Researcher: The target is a mycothiol-dependent maleylpyruvate isomerase metal-binding domain-containing protein from Actinomycetota: MDDNAELHLAVCRRFGEAVAAATGRWDRPSPCDAWDARGVLEHVIGFHDVLLLRPLGLKPDRPREDPLERWRLTYRSLTEAFTSGVATRLDAYPLIPNLTRDVLVHTWDLARAAGADDSLDPEWCERFCVGLPTDSQTLSSGAMFKAPLVVPAESDAQTRLLAGLGRDPRWRPRTS

The starting minibinder is: LRKFDRELTDKEIEEIFFLIHAGWAELAKEEKENAKETDTPEDIEEKTRDAFEEHVEKVLELFR

Backbone model:
Amino acid sequence: MDDNAELHLAVCRRFGEAVAAATGRWDRPSPCDAWDARGVLEHVIGFHDVLLLRPLGLKPDRPREDPLERWRLTYRSLTEAFTSGVATRLDAYPLIPNLTRDVLVHTWDLARAAGADDSLDPEWCERFCVGLPTDSQTLSSGAMFKAPLVVPAESDAQTRLLAGLGRDPRWRPRTS
Amino acid sequence: LRKFDRELTDKEIEEIFFLIHAGWAELAKEEKENAKETDTPEDIEEKTRDAFEEHVEKVLELFR
Repeated sequence: MDDNAELHLAVCRRFGEAVAAATGRWDRPSPCDAWDARGVLEHVIGFHDVLLLRPLGLKPDRPREDPLERWRLTYRSLTEAFTSGVATRLDAYPLIPNLTRDVLVHTWDLARAAGADDSLDPEWCERFCVGLPTDSQTLSSGAMFKAPLVVPAESDAQTRLLAGLGRDPRWRPRTS
Repeated sequence: LRKFDRELTDKEIEEIFFLIHAGWAELAKEEKENAKETDTPEDIEEKTRDAFEEHVEKVLELFR
């Protein structure tokens, strides 16, 4: 299993911690205008289904209304896809680093929605700060990413990553 | 299963990911707006995935 695959599974394991912490909180708004907490999870599942699991014949049978189990089955299939090496055969395989970045940022989105531990591994955050697209027009045309926010140069890696993708690091759900 | 016959550049990889990501956002918005009252969020995402598969194939084909 190559380094990109190892990192992807590690980031997905961290995402799973946010999923477990979201129990009972799936209807809370998230930093993504398009989705509540449940929608963030289902988006992450859906990208993995379309890019990886469906083409490989590894899409699991998932319960309709159990979000935690829906993710656990997904993660099991991803583990099989990467450890067996079959994922390397797909057209989408070169996109894995970008998908990993997406999952990492969605971990924060879900954790913030759930009021859970939203800290991300600083080495992962630093890695993805280097690879951020510099074309602001490309970033601003994406529905899930917004124009970068200005933050102090000495901000930690997580703040720089989130702000670089247009997230407000201070975002909080309304408590009404 | 098919793989690209060539190495993609970093720019091409970012462009593919952007097009896929933008297409997902558009289709997800459309499916959310057309959702029935009985649809769960899981139902809406599954319909989005079904609509999105064709889009992904078209994007990948542009770079073959």

Modeller: All structures and outcomes here are computed, not measured by experiment.

Researcher: The first round makes binder swaps F17K and E42N. In helix 1, F17 touches target N98, L99 and D102; in helix 2, E42 pairs with target R38. What happens?

Modeller: The pair is expected to hurt. N42 loses that salt bridge, while K17 pairs with target D102 but sits near positive R101. Either the lost bridge or repulsion could be responsible.

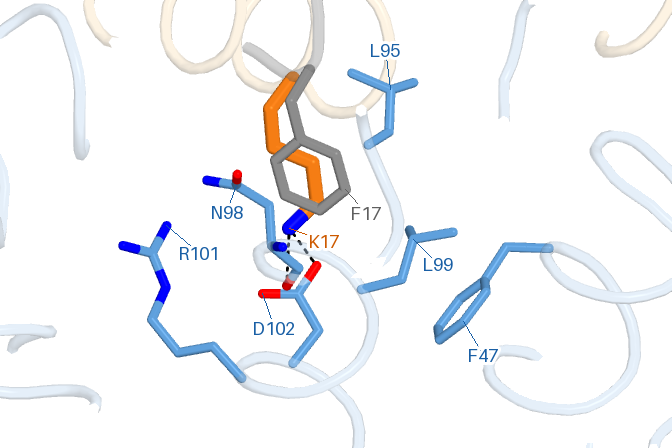
F17K is shown near target N98, R101 and D102, with the old side chain gray, the new orange and target residues blue. Dashes in these pictures mark polar contacts in a single prediction; the discussion ignores those that don't recur across predictions.

Researcher: What about F4D and R64V, in the binder's end loops? Both original residues contact target D91, R64 through a salt bridge.

Modeller: These are also expected to hurt. D4 has no lasting contact and V64 merely rests against D91, suggesting a looser hold on that acid.

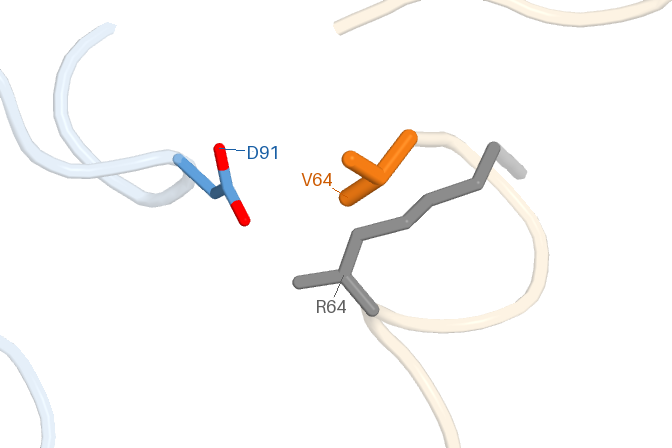
R64V is shown beside target D91.

Researcher: Next come K3Q, H21Y and R49A. K3 touches target R89; H21, in helix 1, meets target F47, D102, M144 and F145; R49, in helix 2, pairs with target E42 and D49.

Modeller: Little change is expected, so the baseline stays. Y21 hydrogen-bonds to target H43, D102 and H106, and Q3 to the target backbone, while A49 gives up its bridges. Gains and losses may cancel.

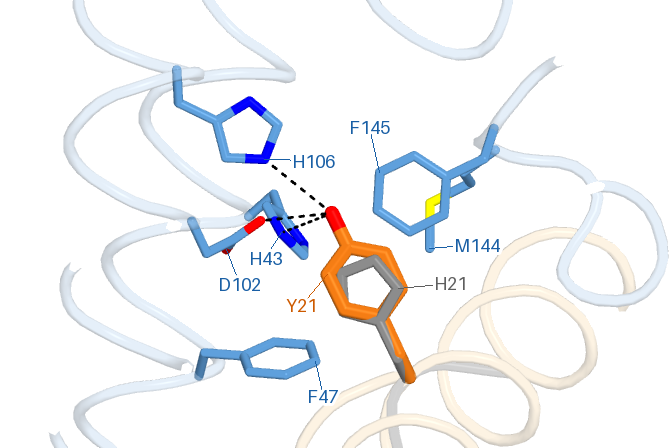
H21Y is shown among target H43, F47, D102 and H106.

Researcher: And K3N, E14V and E53W? K3 meets target R89, E14 in helix 1 bonds to target N98 and R101, and E53 in helix 2 contacts target V50 and R54.

Modeller: Together they are expected to hurt badly. N3 gains a backbone hydrogen bond with target D91, but V14 only grazes N98, and W53 lies against R54 without charge pairing. Lost salt bridges to both target arginines are the likely cost.

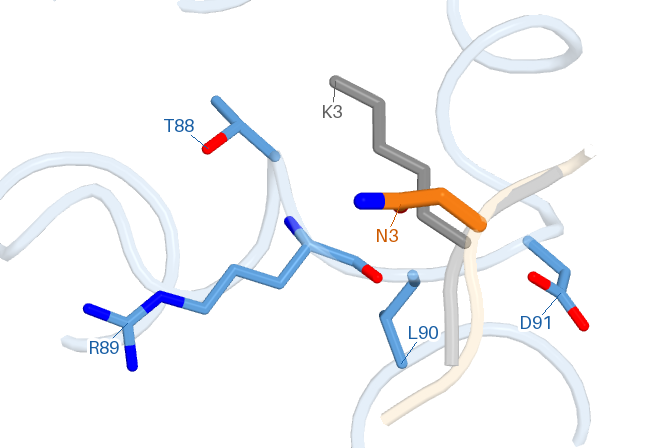
K3N is shown beside target R89 and D91.

Researcher: How do R2Y and L8S fare? In the opening loop, R2 shares a backbone hydrogen bond with target D91, and L8 brushes target P94.

Modeller: They are expected to hurt. S8 keeps no contact, and both Y2 and binder F4 lose backbone bonds to D91, perhaps because the loop shifts.

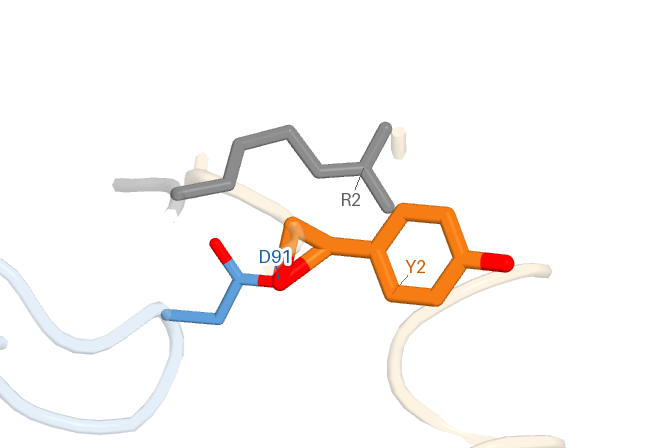
R2Y is shown near target D91, with the old binder overlaid on the new pose.

Researcher: What about L60E alone? L60, late in helix 2, rests against target D91.

Modeller: That swap is expected to hurt. E60 puts a negative charge beside D91, probably trading packing for repulsion.

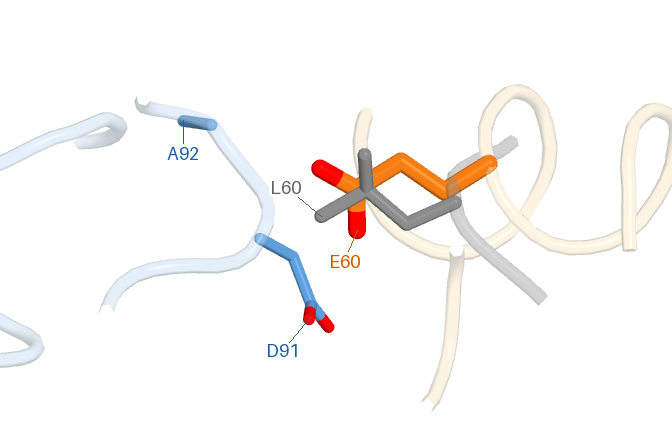
L60E is shown beside target D91 and A92.

Researcher: Now F4G, I13L and E53D. F4 contacts target D91, I13 in helix 1 covers target P94 and L95, and E53 meets target V50 and R54.

Modeller: This round is expected to hurt. L13 and D53 keep those partners, but G4 lets go. A floppier loop or the shorter acid could explain it.

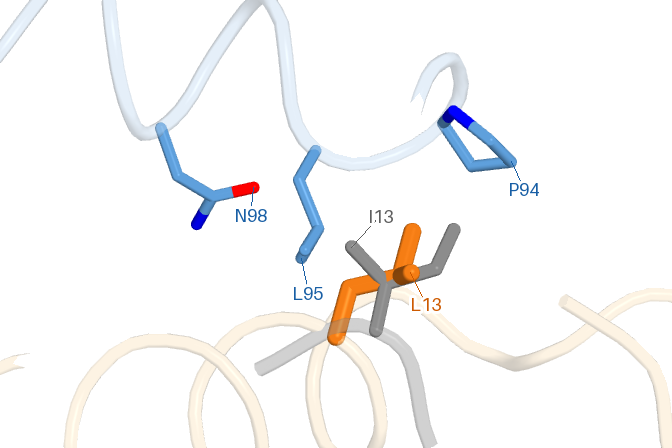
I13L is shown against target P94, L95 and N98.

Researcher: And I13R, P41A and F52K? I13 touches target P94 and L95, while P41 and F52 in helix 2 touch target R38 and V50, respectively.

Modeller: The prediction is about level, and the baseline stays. R13 retains L95, K52 retains V50, and A41 skims R38. The long charged side chains may supply some packing through their carbon stems.

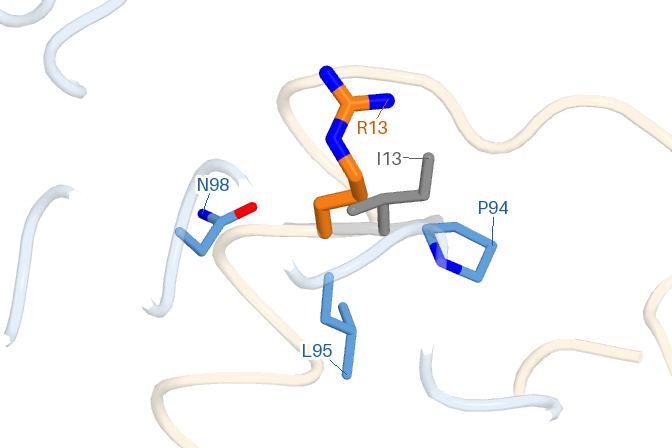
I13R is shown near target P94, L95 and N98.

Researcher: What of R2K, F4K and R64A? All three original binder residues engage target D91.

Modeller: The combination is expected to hurt. K2 hardly reaches D91, and K4 and A64 disengage. Nearby lysines apparently cannot replace the backbone bonds and salt bridge.

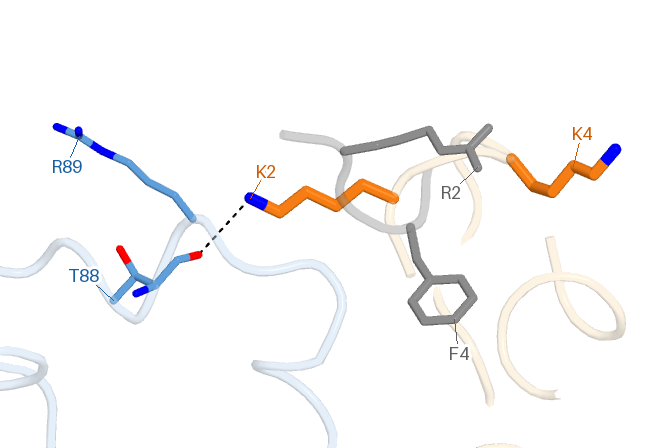
R2K and F4K are shown near target T88 and R89, with the old binder overlaid on the new pose.

Researcher: Next are L1P, L8T and R64G. Binder L1 touches target L56 and R89, L8 grazes target P94, and binder R64 pairs with target D91.

Modeller: These too are expected to hurt. P1 only brushes D91, T8 and G64 hold nothing, and binder F4 loses its backbone bond. Again, both ends seem to loosen.

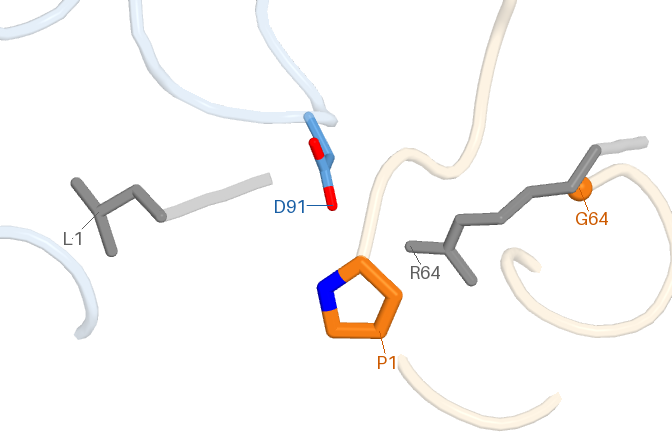
L1P and R64G are shown with target D91, the old binder overlaid on the new pose.

Researcher: What about F17A with D43K? F17 lies against target N98, L99 and D102, and D43 in helix 2 pairs with target R64.

Modeller: No real difference is expected, and neither is kept. A17 touches only N98, and K43 loses the bridge. Neither the ring nor that charge pair appears essential.

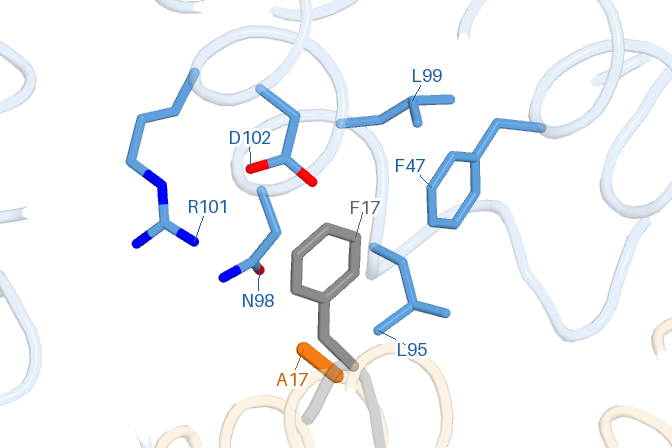
F17A is shown near target N98, L99 and D102.

Researcher: And H21W alone? H21 hydrogen-bonds to target D102 amid F47, M144 and F145.

Modeller: It is expected to help, and this design becomes the baseline. W21 presses against target D102, M144 and F145, while binder F17 reaches F145 and binder W24 reaches M144. The larger ring may fill this partly hydrophobic site better.

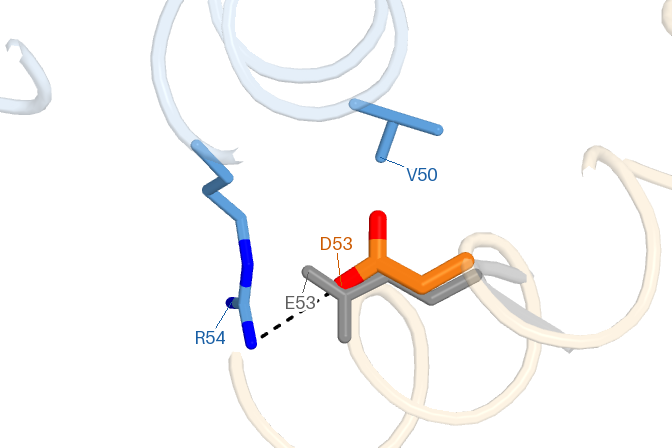
H21W is shown among target D102, M144 and F145.

Researcher: What if W21R then replaces that ring against target D102, M144 and F145?

Modeller: The two are expected to perform alike, so W21 stays. R21 keeps M144 and F145 and forms a salt bridge with D102, though near target R101. Charge pairing may compensate for the ring.

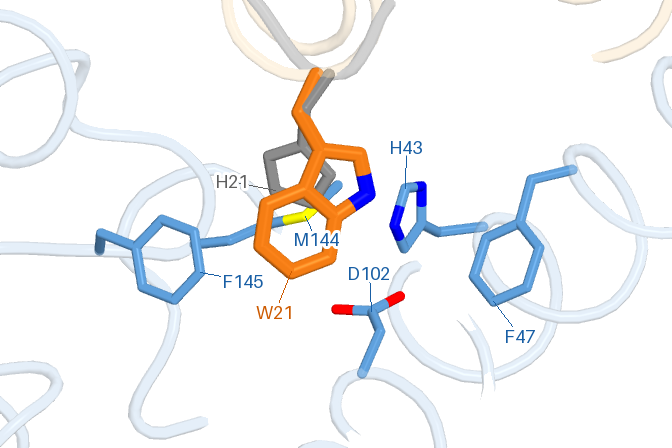
W21R is shown among target R101, D102, M144 and F145.

Researcher: How about L60Y, where leucine touches target D91?

Modeller: Tyrosine is expected to help and joins the baseline. Y60 still contacts D91, while binder L1 and R2 regain contacts with target R89 and D91, respectively. The broad, uncharged ring may steady the binder's ends.

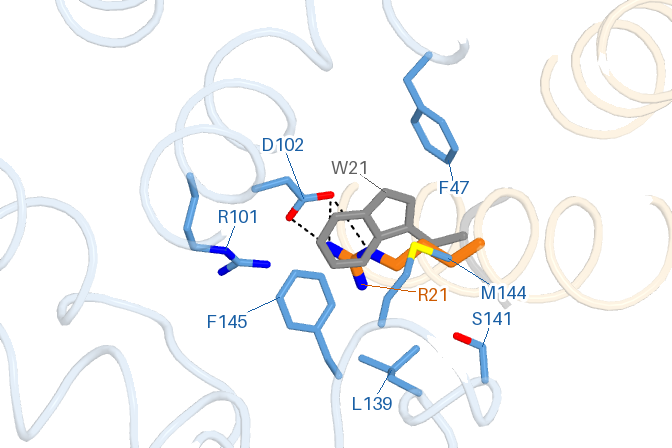
L60Y is shown near target L51, D91 and L95.

Researcher: Now F17M, W21R and E45G. In this baseline, F17 touches target N98; W21 contacts target H43, F47, L51, L99, D102 and M144; and E45 in helix 2 grazes target W35 and E42.

Modeller: The trio is expected to help, and all carry forward. M17 spans target L95 and N98, R21 pairs with D102 and hydrogen-bonds to N98, and G45 has no stable partner. Since W21R alone was neutral earlier, its surroundings or the other swaps probably matter, but none can be singled out.

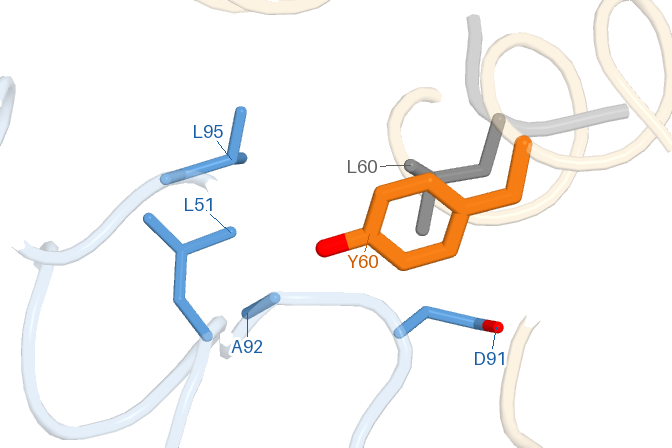
W21R and F17M are shown with target L95, N98 and D102.

Researcher: And I20L with R49A? I20 in helix 1 touches target F47 and L51. R49 pairs with target E42 and D49 but lies near target R62 and R70.

Modeller: These are expected to help, and both enter the baseline. L20 keeps the same partners, A49 skims target V50 and R54, and binder E46 gains salt bridges to target R54 and R62. Removing arginine may ease repulsion and free E46, although leucine could contribute, and the earlier round containing R49A was level.

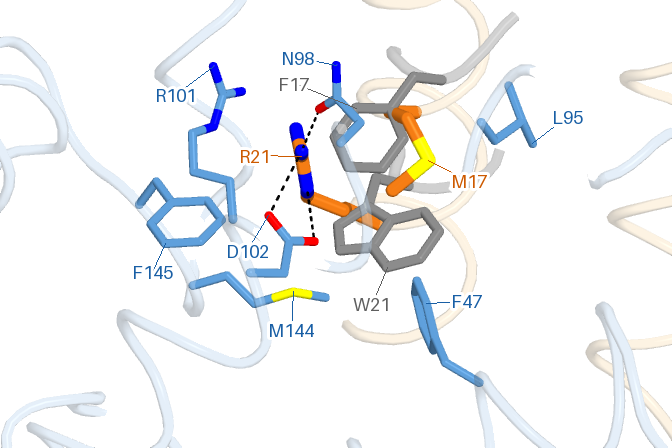
R49A is shown near target E42, D49, R54 and R62.

Researcher: Which design comes out best overall?

Modeller: The one carrying F17M, I20L, H21R, E45G, R49A and L60Y, which together are expected to help greatly relative to the start: LRKFDRELTDKEIEEIMFLLRAGWAELAKEEKENAKETDTPEDIGEKTADAFEEHVEKVYELFR

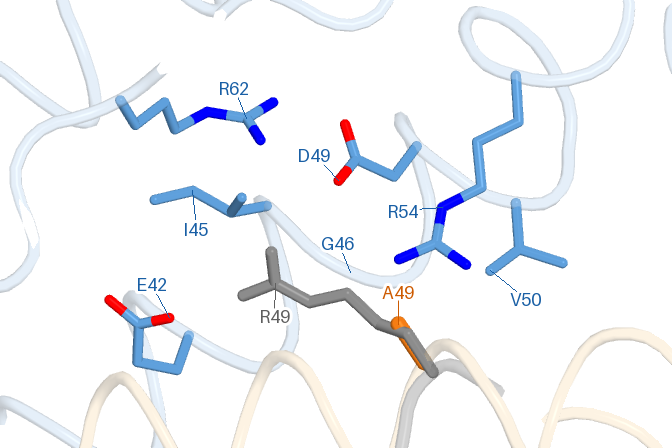
R49A is shown in close-up with target D49, V50, R54 and R62.



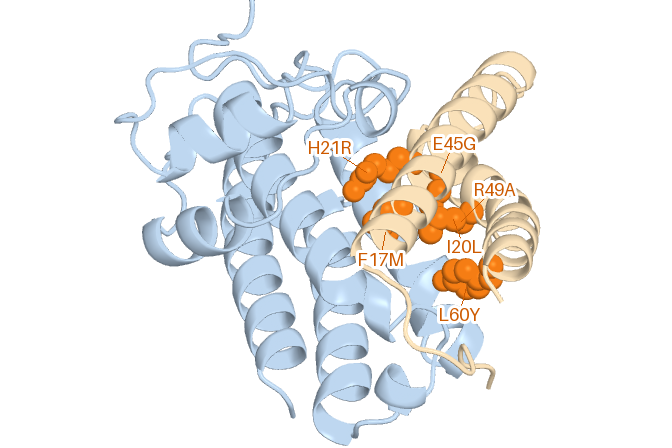
The whole final complex is shown with the target pale blue, the binder pale orange and side chains that differ from the start as orange spheres.

Researcher: What does this target want from a binder?

Modeller: In helix 1, the predictions favor a large side chain at 21, tryptophan or arginine, reaching target D102, M144 and F145. Around it, binder I13, I16 and M17 cover target L95, while binder L20 and W24 cover target F47. Position 17 need not be aromatic.

They also favor acids facing the target's arginines: binder E14 at R101, binder E42 at R38, and binder E46 and E53 at R54. Length matters at 53: in a separate round on the starting design, E53D alone is expected to hurt, keeping the R54 bridge but losing contact with target V50, probably through shorter reach. Alanine suits binder position 49, at least alongside L20.

Around target D91, they favor the backbone bonds from binder R2 and F4, tyrosine at 60 and arginine at 64. The things to avoid are an acid at 60, disruption of the end loops, and shortening E53 or removing it together with E14.